# Reading mutations at a nanobody interface with a cyclodipeptide synthase

The starting design is a 121-residue nanobody modelled against a cyclodipeptide synthase from Nocardiopsaceae. Every structure and every change in binding described here is computed, not measured.

Target sequence: MSGTPETPGVIAPPRSGDAAPPARDTAEEGPRVRPLSPSCASAFDKGEHACLGISPFNGYFTTERITVLARWALDRFSTVHLYMPDGPSALTLEASGYPRRRASAKARRQANYLRNKMIRALDAVGAAEPQGMILDSGTLAGNRRYERLLGEAHALFDADAAFQEACLDAGRWILADRVESAELTTERMGIAARYLLAELPFFTHTPHIVGTASSVFCYHRPPDFVERLFQRRLPWGPQDGQGFVQLGPVP

Starting design: QVQLVESGGALVQPGGSLRLSCAASGFISSFDSMRWYRQAPGKEREWVAGIKIRSGHTSYEDSVKGRFTISRDDARNTVYLQMNSLKPEDTAVYYCAKQVQRGSIYPEQYWGQGTQVTVSS

Co-folded model of the target and the binder:
């Protein structure tokens, strides 16, 4: 098994100069946790629900690291989901220049590969029904709460210039290592921004989608756009009970 | 079908102690979480404490930290809430809940019927 799909920089752009903090050396403590705001810390402390972001095309997510993250979450939260943006990852490939059909096929192959790693990791920690813990396009198909929020995010993107600019800037950031500056068109940035819009309901409204009072989205490298959401500097913001935490590196 | 039965609620004086029990009939998986909630008259139900069965990890609402302790007895299928240094603002109906994740996007939750705790001079 080669791990070839983890080619650096394909889905989420690496942030130049962004160094991982030193790894913690005790399994008992788990990853370091940085809540993005005091309300995020409150949601984390309640321990009700965690949603772990698992990015396609990201070499950080080996089976071993997913296992450590899942064990940590299952040890600390009442319920846990793993979120994989499988369909949205095709948008980054398309924005990078892949024909739509090839982008979709490549994203699907990576999603299957990553899903198998997630299932192996969940099996290793003893989860009874690993498939039920994974949120992806298949599990979200026909989910009315998610689809309504997605529609609202798109409507805001179309109607609010400041929000649109912020999403396009995030799209530019996603494409920074894949597309030369002179070739970054508004069209390409807009395609990449749709990836962000697809994730947005889980960053800010997971409690509504899964039916809990509170939830914490967990990721090791939150983009600046997410920091701004939780600082309430954008027209879209987290619902009551939604937190976001940055996780330190896992060995 | 899981049934949760709370007991141990009583009238106590400020500064007193009380131990609540939540006995579960039926299976409790290592992936379950047991949580205590309370509801004072005219108020919304609020989370108080929780314990994750597989790890023993406990968590507490800020106002009860250091005064309340959640624990479990696996042999008796029972979860406890030890309440020390009780204050009048702790007066409420206390509820036990079991939180379960099975095969769906929506976590399942089971509730007991509640036990009354009254703290007054």
């Amino acid at each position: 098994m080669s791990g070839t799909p983890e080619t650096p920089g394909v889905i989420a752009p690496p942030r130049s100069g962004d160094a991982a903090p030193p790894a913690r050396d005790t399994a008992e403590e788990g990853p370091r946790v940085r809540p993005l705001s005091p309300s995020c810390a409150s949601a984390f402390d309640k321990g009700e629900h965690a949603c772990l972001g698992i990015s396609p095309f990201n070499g950080y997510f080996t089976t071993e690291r997913i296992t450590v993250l899942a064990r940590w979450a299952l040890d600390r939260f009442s319920t846990v989901h793993l979120y994989m943006p499988d369909g949205p990852s095709a948008l980054t490939l398309e924005a990078s220049g892949y024909p739509r059909r090839r982008a979709s096929a490549k994203a699907r192959r990576q999603a299957n590969y990553l899903r198998n790693k997630m299932i192996r990791a969940l099996d290793a920690v003893g989860a009874a029904e690993p498939q039920g813990m994974i949120l992806d396009s298949g599990t979200l198909a026909g989910n009315r709460r998610y689809e309504r929020l997605l529609g609202e995010a798109h409507a805001l993107f179309d109607a609010d210039a400041a929000f649109q600019e912020a999403c396009l800037d995030a799209g530019r950031w996603i494409l920074a290592d894949r597309v030369e500056s002179a070739e970054l068109t508004t069209e390409r940035m807009g395609i990449a921004a749709r990836y962000l819009l697809a994730e947005l309901p889980f960053f800010t409204h997971t409690p509504h989608i899964v039916g809990t009072a509170s939830s914490v989205f967990c990721y090791h490298r939150p983009p600046d756009f997410v920091e701004r959401l939780f600082q309430r500097r954008l027209p879209w913001g987290p619902q009551d009970g939604q937190g976001f935490v940055q996780l330190g590196p896992v060995p | 079908q899981v049934q949760l039965v709370e007991s141990g609620g009583a009238l106590v004086q400020p500064g007193g102690s009380l131990r609540l029990s939540c006995a579960a009939s039926g299976f409790i998986s290592s992936f379950d979480s047991m949580r205590w909630y309370r509801q004072a008259p005219g108020k919304e139900r609020e989370w108080v404490a929780g314990i994750k069965i597989r790890s023993g990890h406990t968590s507490y609402e800020d106002s009860v930290k250091g005064r309340f302790t959640i624990s479990r007895d696996d042999a008796r299928n029972t979860v406890y809430l030890q309440m020390n240094s009780l204050k009048p603002e702790d007066t409420a109906v206390y509820y036990c809940a079991k939180q379960v994740q099975r095969g769906s996007i929506y976590p399942e939750q089971y509730w007991g019927q509640g036990t009354q705790v009254t703290v007054s001079s």

Residues are numbered sequentially along each chain, not by an antibody scheme. The nanobody's CDR1 loop reaches target K46, S78 and G126, while CDR2 lies against target L74, D75 and R76. CDR3 runs along the target strand T79–H81 and extends to target V210. Each mutant is built on, and compared with, the best design so far, called the baseline.

## 1. F31L and P107G

Binder F31 rests against target L74, G126 and A127, and binder P107 against target T79, V210 and T212. The mutant's predicted affinity probably sinks below the baseline, so neither mutation is kept.

The leucine reaches only target G126, the glycine has no lasting contact, and the pose shifts. Lost packing at either site, or a floppier CDR3, could be responsible.

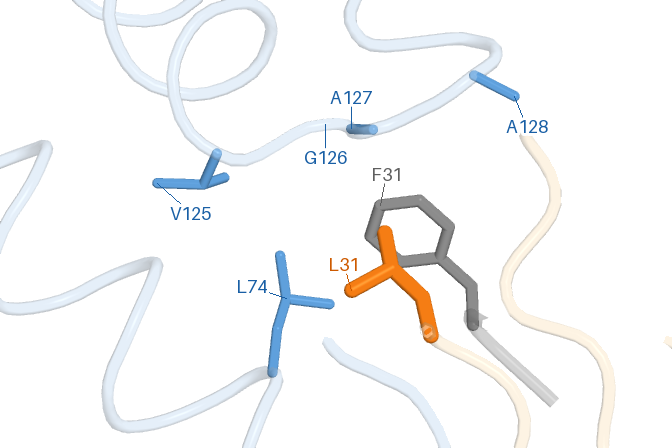
F31L near target L74, G126 and A127, with the old side chain gray, the new one orange and target residues blue. These views use one predicted model apiece and draw its polar contacts as dashes; the text goes by what most predictions agree on, which may be fewer bonds.

## 2. R54N and Q101F

Binder R54 forms a salt bridge with target D75 and a hydrogen bond to the target V125 backbone. Binder Q101 lies against target T79 and hydrogen-bonds to the target V80 backbone. The pair's status: predicted affinity diminished, baseline unchanged.

The asparagine keeps only a hydrogen bond to target D75. The phenylalanine touches target L74, T79, V80 and M133 but loses the backbone bond. Extra packing apparently cannot repay the lost polar interactions.

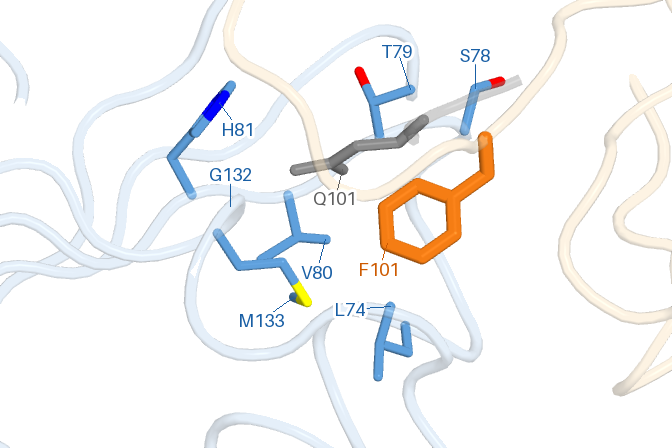
Q101F near target L74, T79, V80 and M133.

## 3. Q101Y

Here binder Q101, the partner of target T79 and V80, changes alone. The substitution is predicted to reduce affinity sharply and is dropped.

No reliable pose emerges. A rigid ring may not fit where the slender glutamine sits.

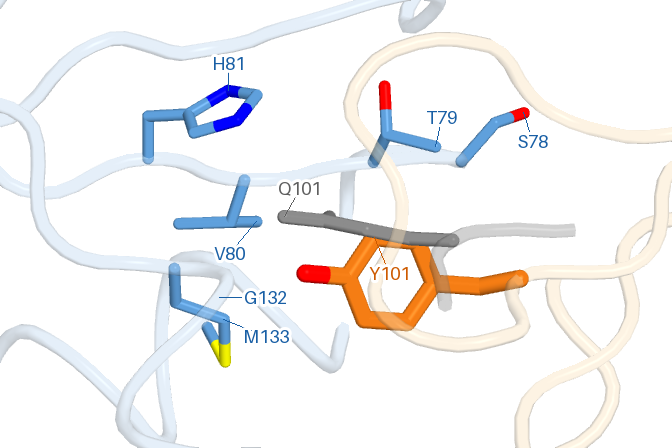
Q101Y near target T79, V80, H81 and M133.

## 4. S30R and S33A

Binder S30 has no lasting target contact, while binder S33 touches and hydrogen-bonds to target S78. With both mutations present, modelled binding appears enhanced, and this mutant becomes the baseline.

The arginine only grazes target G126, the alanine stays against target S78, and binder F31 gains target A128. The serine's hydrogen bond may not have repaid the cost of shedding water, but neither mutation is tested alone.

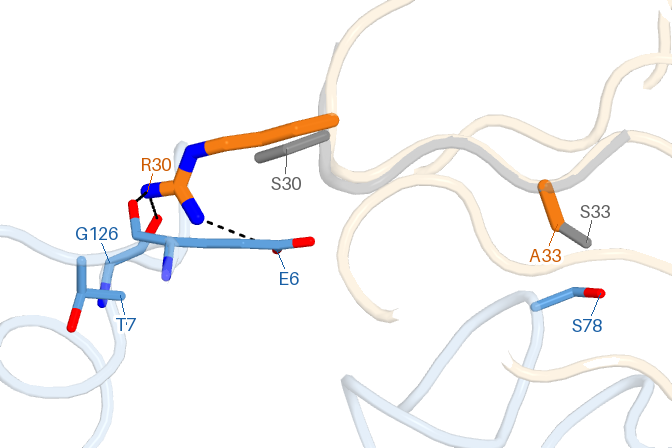
S33A and S30R with target E6, T7, S78 and G126.

## 5. Q101T

In this baseline, binder Q101 contacts target T79 and V80 and also hydrogen-bonds to target H81. For the Q101T mutant, computed affinity declines steeply, so glutamine stays.

Threonine keeps the bond to the target V80 backbone and touches target M133, but loses target H81, while contacts shift around binder F31 and K52. Since a smaller residue also fares poorly, glutamine's particular reach and shape probably matter.

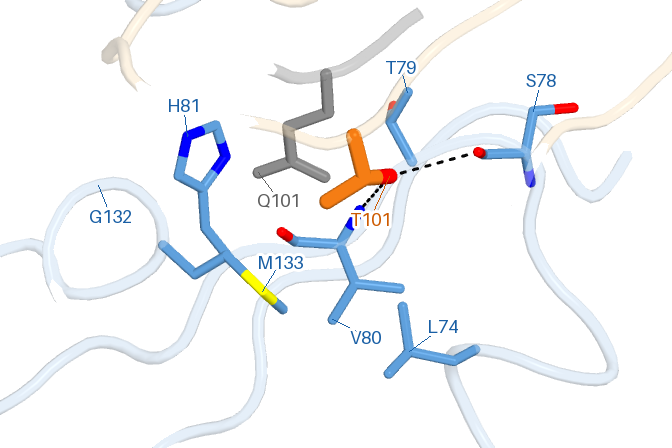
Q101T near target T79, V80, H81 and M133.

## 6. F31Y and I53L

Binder F31 lies on the target loop G126–A128, and binder I53 has no persistent partner. So here's the deal: this mutant is predicted to bind about the same, and the baseline stands.

The tyrosine gains a hydrogen bond to the target G126 backbone but loses target A127, possibly an even trade. The leucine stays out of contact.

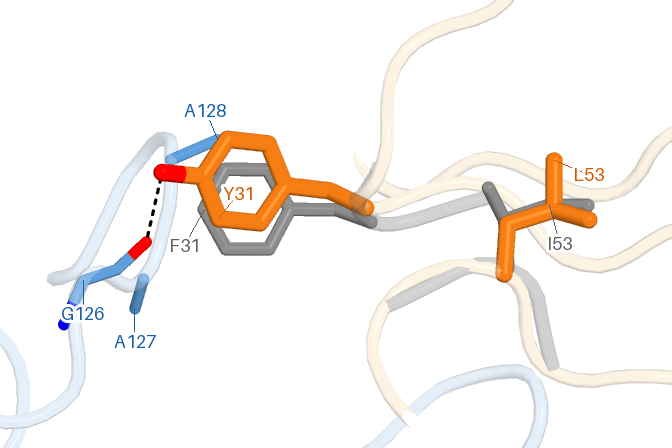
F31Y and I53L with target G126, A127 and A128.

## 7. Q101Y

Tyrosine again replaces binder Q101 beside target T79, V80 and H81, now with S30R and S33A present. Predicted affinity probably falls far below the baseline, and the mutation is discarded.

The pose is again uncertain, which suggests that the difficulty belongs to this position rather than to the CDR1 background.

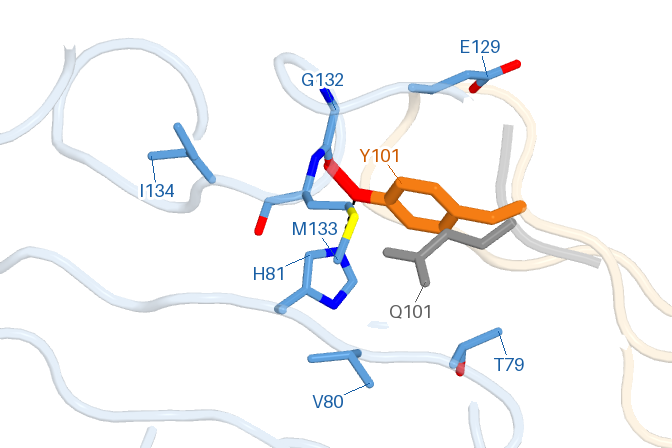
Q101Y near target T79, V80, H81 and E129.

## 8. I28T

Binder I28, in CDR1, makes no sustained target contact. The status of I28T: predicted affinity retained, with no change of baseline.

Threonine makes no contact either. Despite some reshuffling around binder F31, K52 and R54, this position seems too remote to matter much.

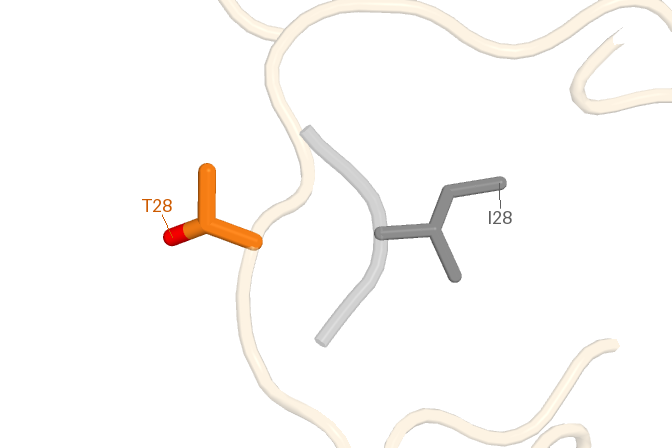
I28T with the old binder laid onto the new pose and no target residue close enough to draw.

## 9. R30S and S59N

Binder R30 brushes target G126, and binder S59 only just reaches target D45 and K46. Together the substitutions enhance predicted affinity, and both are carried forward.

Binder position 30 returns to a serine without target contacts, while the asparagine hydrogen-bonds to the backbone of target D45 and K46. Its longer reach is a plausible explanation, although the pair does not isolate it. S33A remains in place.

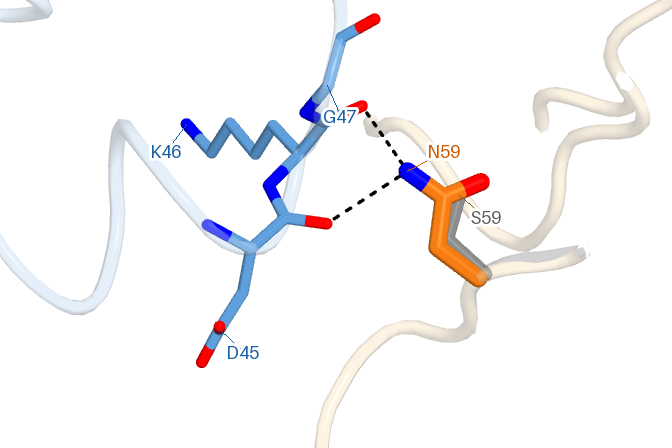
S59N near target D45, K46 and G47.

## 10. R35Y and G103R

Binder R35 touches target E48 and hydrogen-bonds to target S78 and the backbone of target K46 and G47. The backbone of binder G103 bonds to target E129. With these mutations, modelled binding appears greatly diminished, and both are dropped.

The nanobody cannot be placed reliably. Tyrosine probably cannot reproduce arginine's fan of hydrogen bonds, and replacing glycine may strain CDR3.

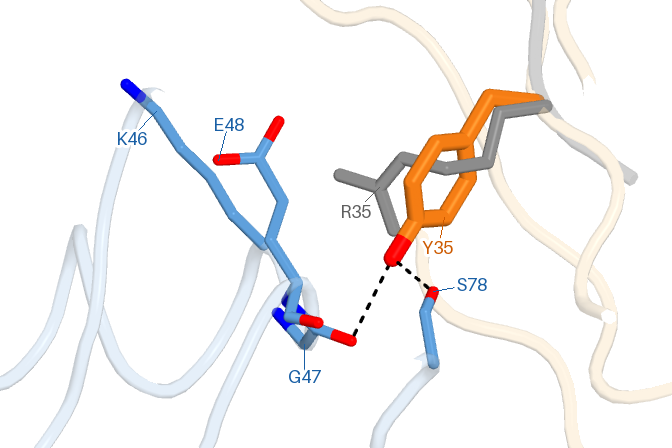
R35Y near target K46, G47, E48 and S78.

## 11. S55H

Binder S55 sits against target D75 and hydrogen-bonds to its backbone. For this mutant, expected affinity declines, so serine stays.

Histidine still bonds to target D75, but no longer to its backbone, and binder R54 loses target L74. A small side chain seems to suit this close approach.

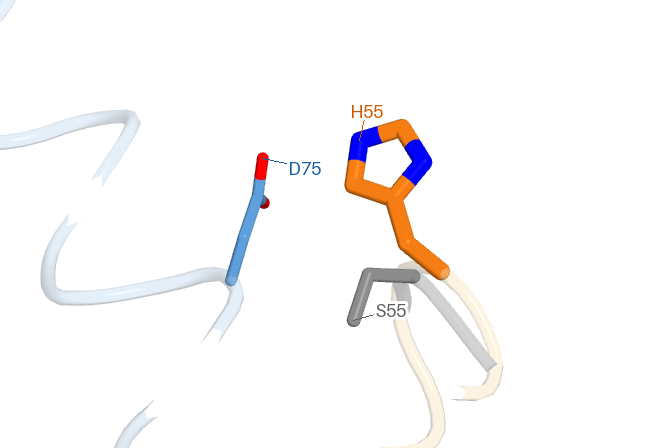
S55H beside target D75.

## 12. H57D and Q101W

Binder H57 leans on target R76, and binder Q101 meets target T79 and V80. The upshot is a mutant predicted to bind far worse, which is set aside.

There is no dependable pose to inspect. The result fits the earlier trouble with rings at binder position 101, though the aspartate may contribute.

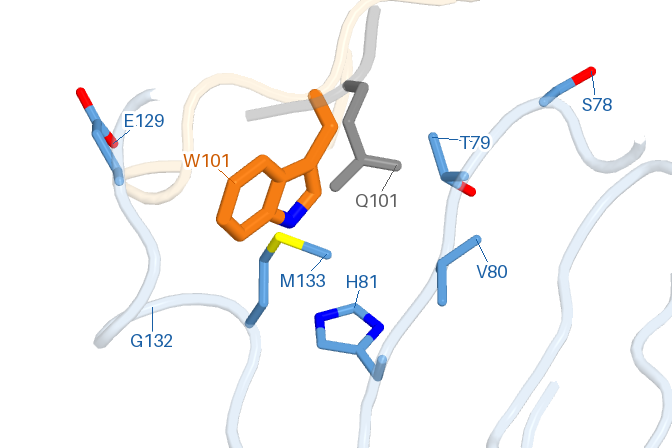
Q101W laid onto the earlier design's pose, near target T79, V80, H81 and M133.

## 13. R35Q and N59Y

Binder R35 and N59 both hydrogen-bond to the target backbone within D45–G47. The mutant's computed affinity probably drops far below the baseline, and neither mutation is kept.

No trustworthy pose is found. Glutamine is shorter than arginine and uncharged, and tyrosine is much bulkier than asparagine, so either could disrupt those bonds.

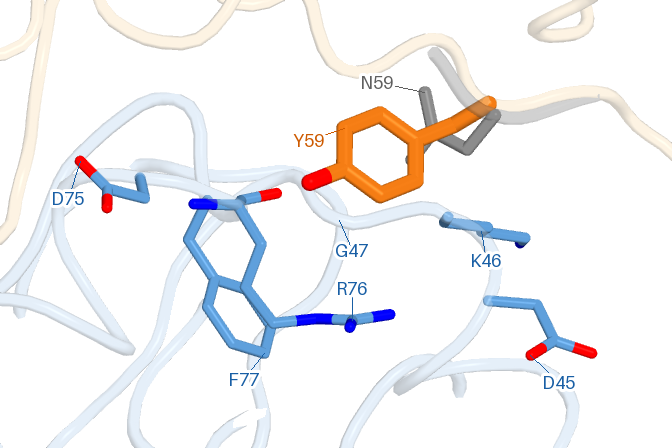
N59Y laid onto the earlier design's pose, near target D45, K46, G47 and R76.

## 14. Q99H

Binder Q99 touches only target S78. The status of Q99H: predicted affinity improved, making this the new baseline.

Histidine keeps that contact and adds target E48. This mutation comes alone, so it earns the credit, perhaps because its ring fills the space beside the acidic side chain better.

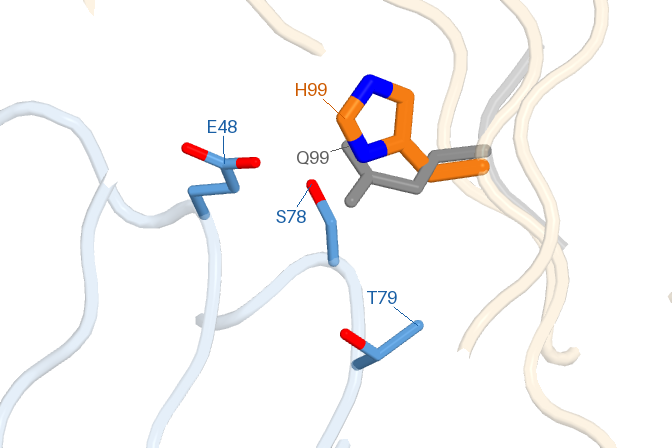
Q99H near target E48, S78 and T79.

## 15. I105L

Binder I105 nestles against target L135. The substitution is about neutral for predicted affinity and is not adopted.

Leucine touches target T139 instead, and its backbone bonds to target H81. The site appears to accept either hydrophobic shape.

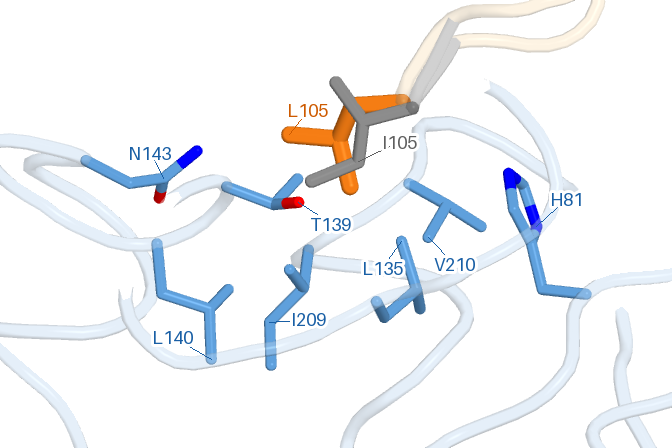
I105L near target H81, L135 and T139.

## 16. K52Y and H57Q

Binder K52 hydrogen-bonds to the backbone of target L74, F77 and S78, while binder H57 rests on target R76. With both mutations, modelled binding appears much weaker, and the baseline holds.

The tyrosine bonds instead to the backbone of target G47 and R76 and packs broadly, while the glutamine merely skims target D75 and R76. Lysine's charge probably suits the backbone carbonyls at this helix end, but the lost histidine contact may also count.

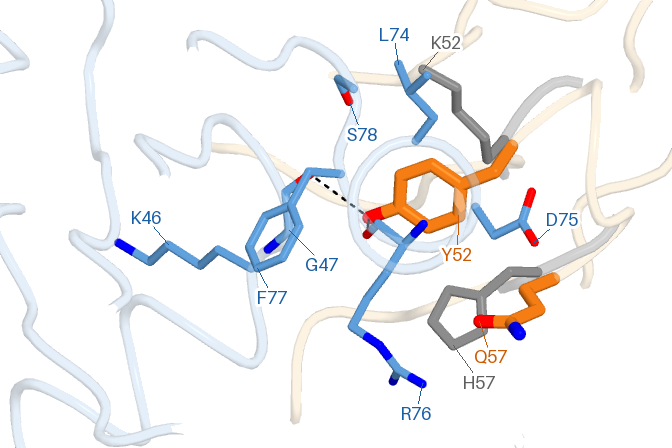
K52Y and H57Q near target G47, D75, R76, F77 and S78.

## The final design and what the target favors

The best design is mutant 14, which carries S33A, S59N and Q99H and is predicted to bind far better than the start.

Final design: QVQLVESGGALVQPGGSLRLSCAASGFISSFDAMRWYRQAPGKEREWVAGIKIRSGHTNYEDSVKGRFTISRDDARNTVYLQMNSLKPEDTAVYYCAKHVQRGSIYPEQYWGQGTQVTVSS

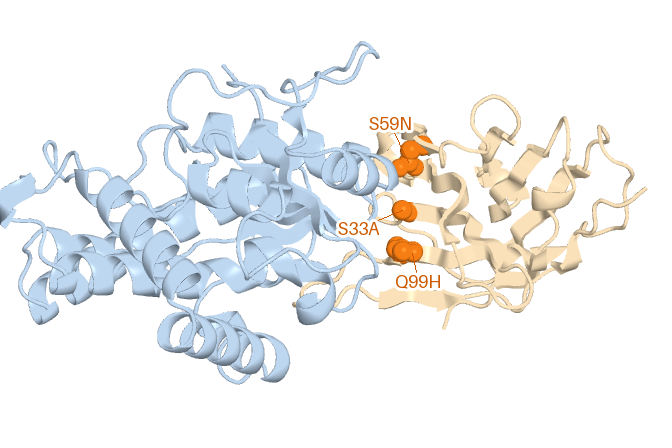
The final complex, with the target pale blue, the binder pale orange and side chains that differ from the start as orange spheres.

The predictions favor polar side chains that reach the target's exposed backbone. Binder R35 and N59 serve target D45–G47, binder K52, R54 and a small S55 serve target L74–S78, and binder Q101 serves target V80. Glutamine at 101 has the strongest support, whereas binder positions 35, 52, 54 and 59 change only in paired mutations.

Around this core, the predictions favor histidine at binder position 99 and, less certainly, alanine at 33, an aromatic ring at 31 and proline at 107. They tolerate threonine at 28 and leucine at 53 or 105. They disfavor rings or threonine at 101, histidine at 55, and generally trading a bond to the target's backbone for bulk, even when the new residue touches more of the target.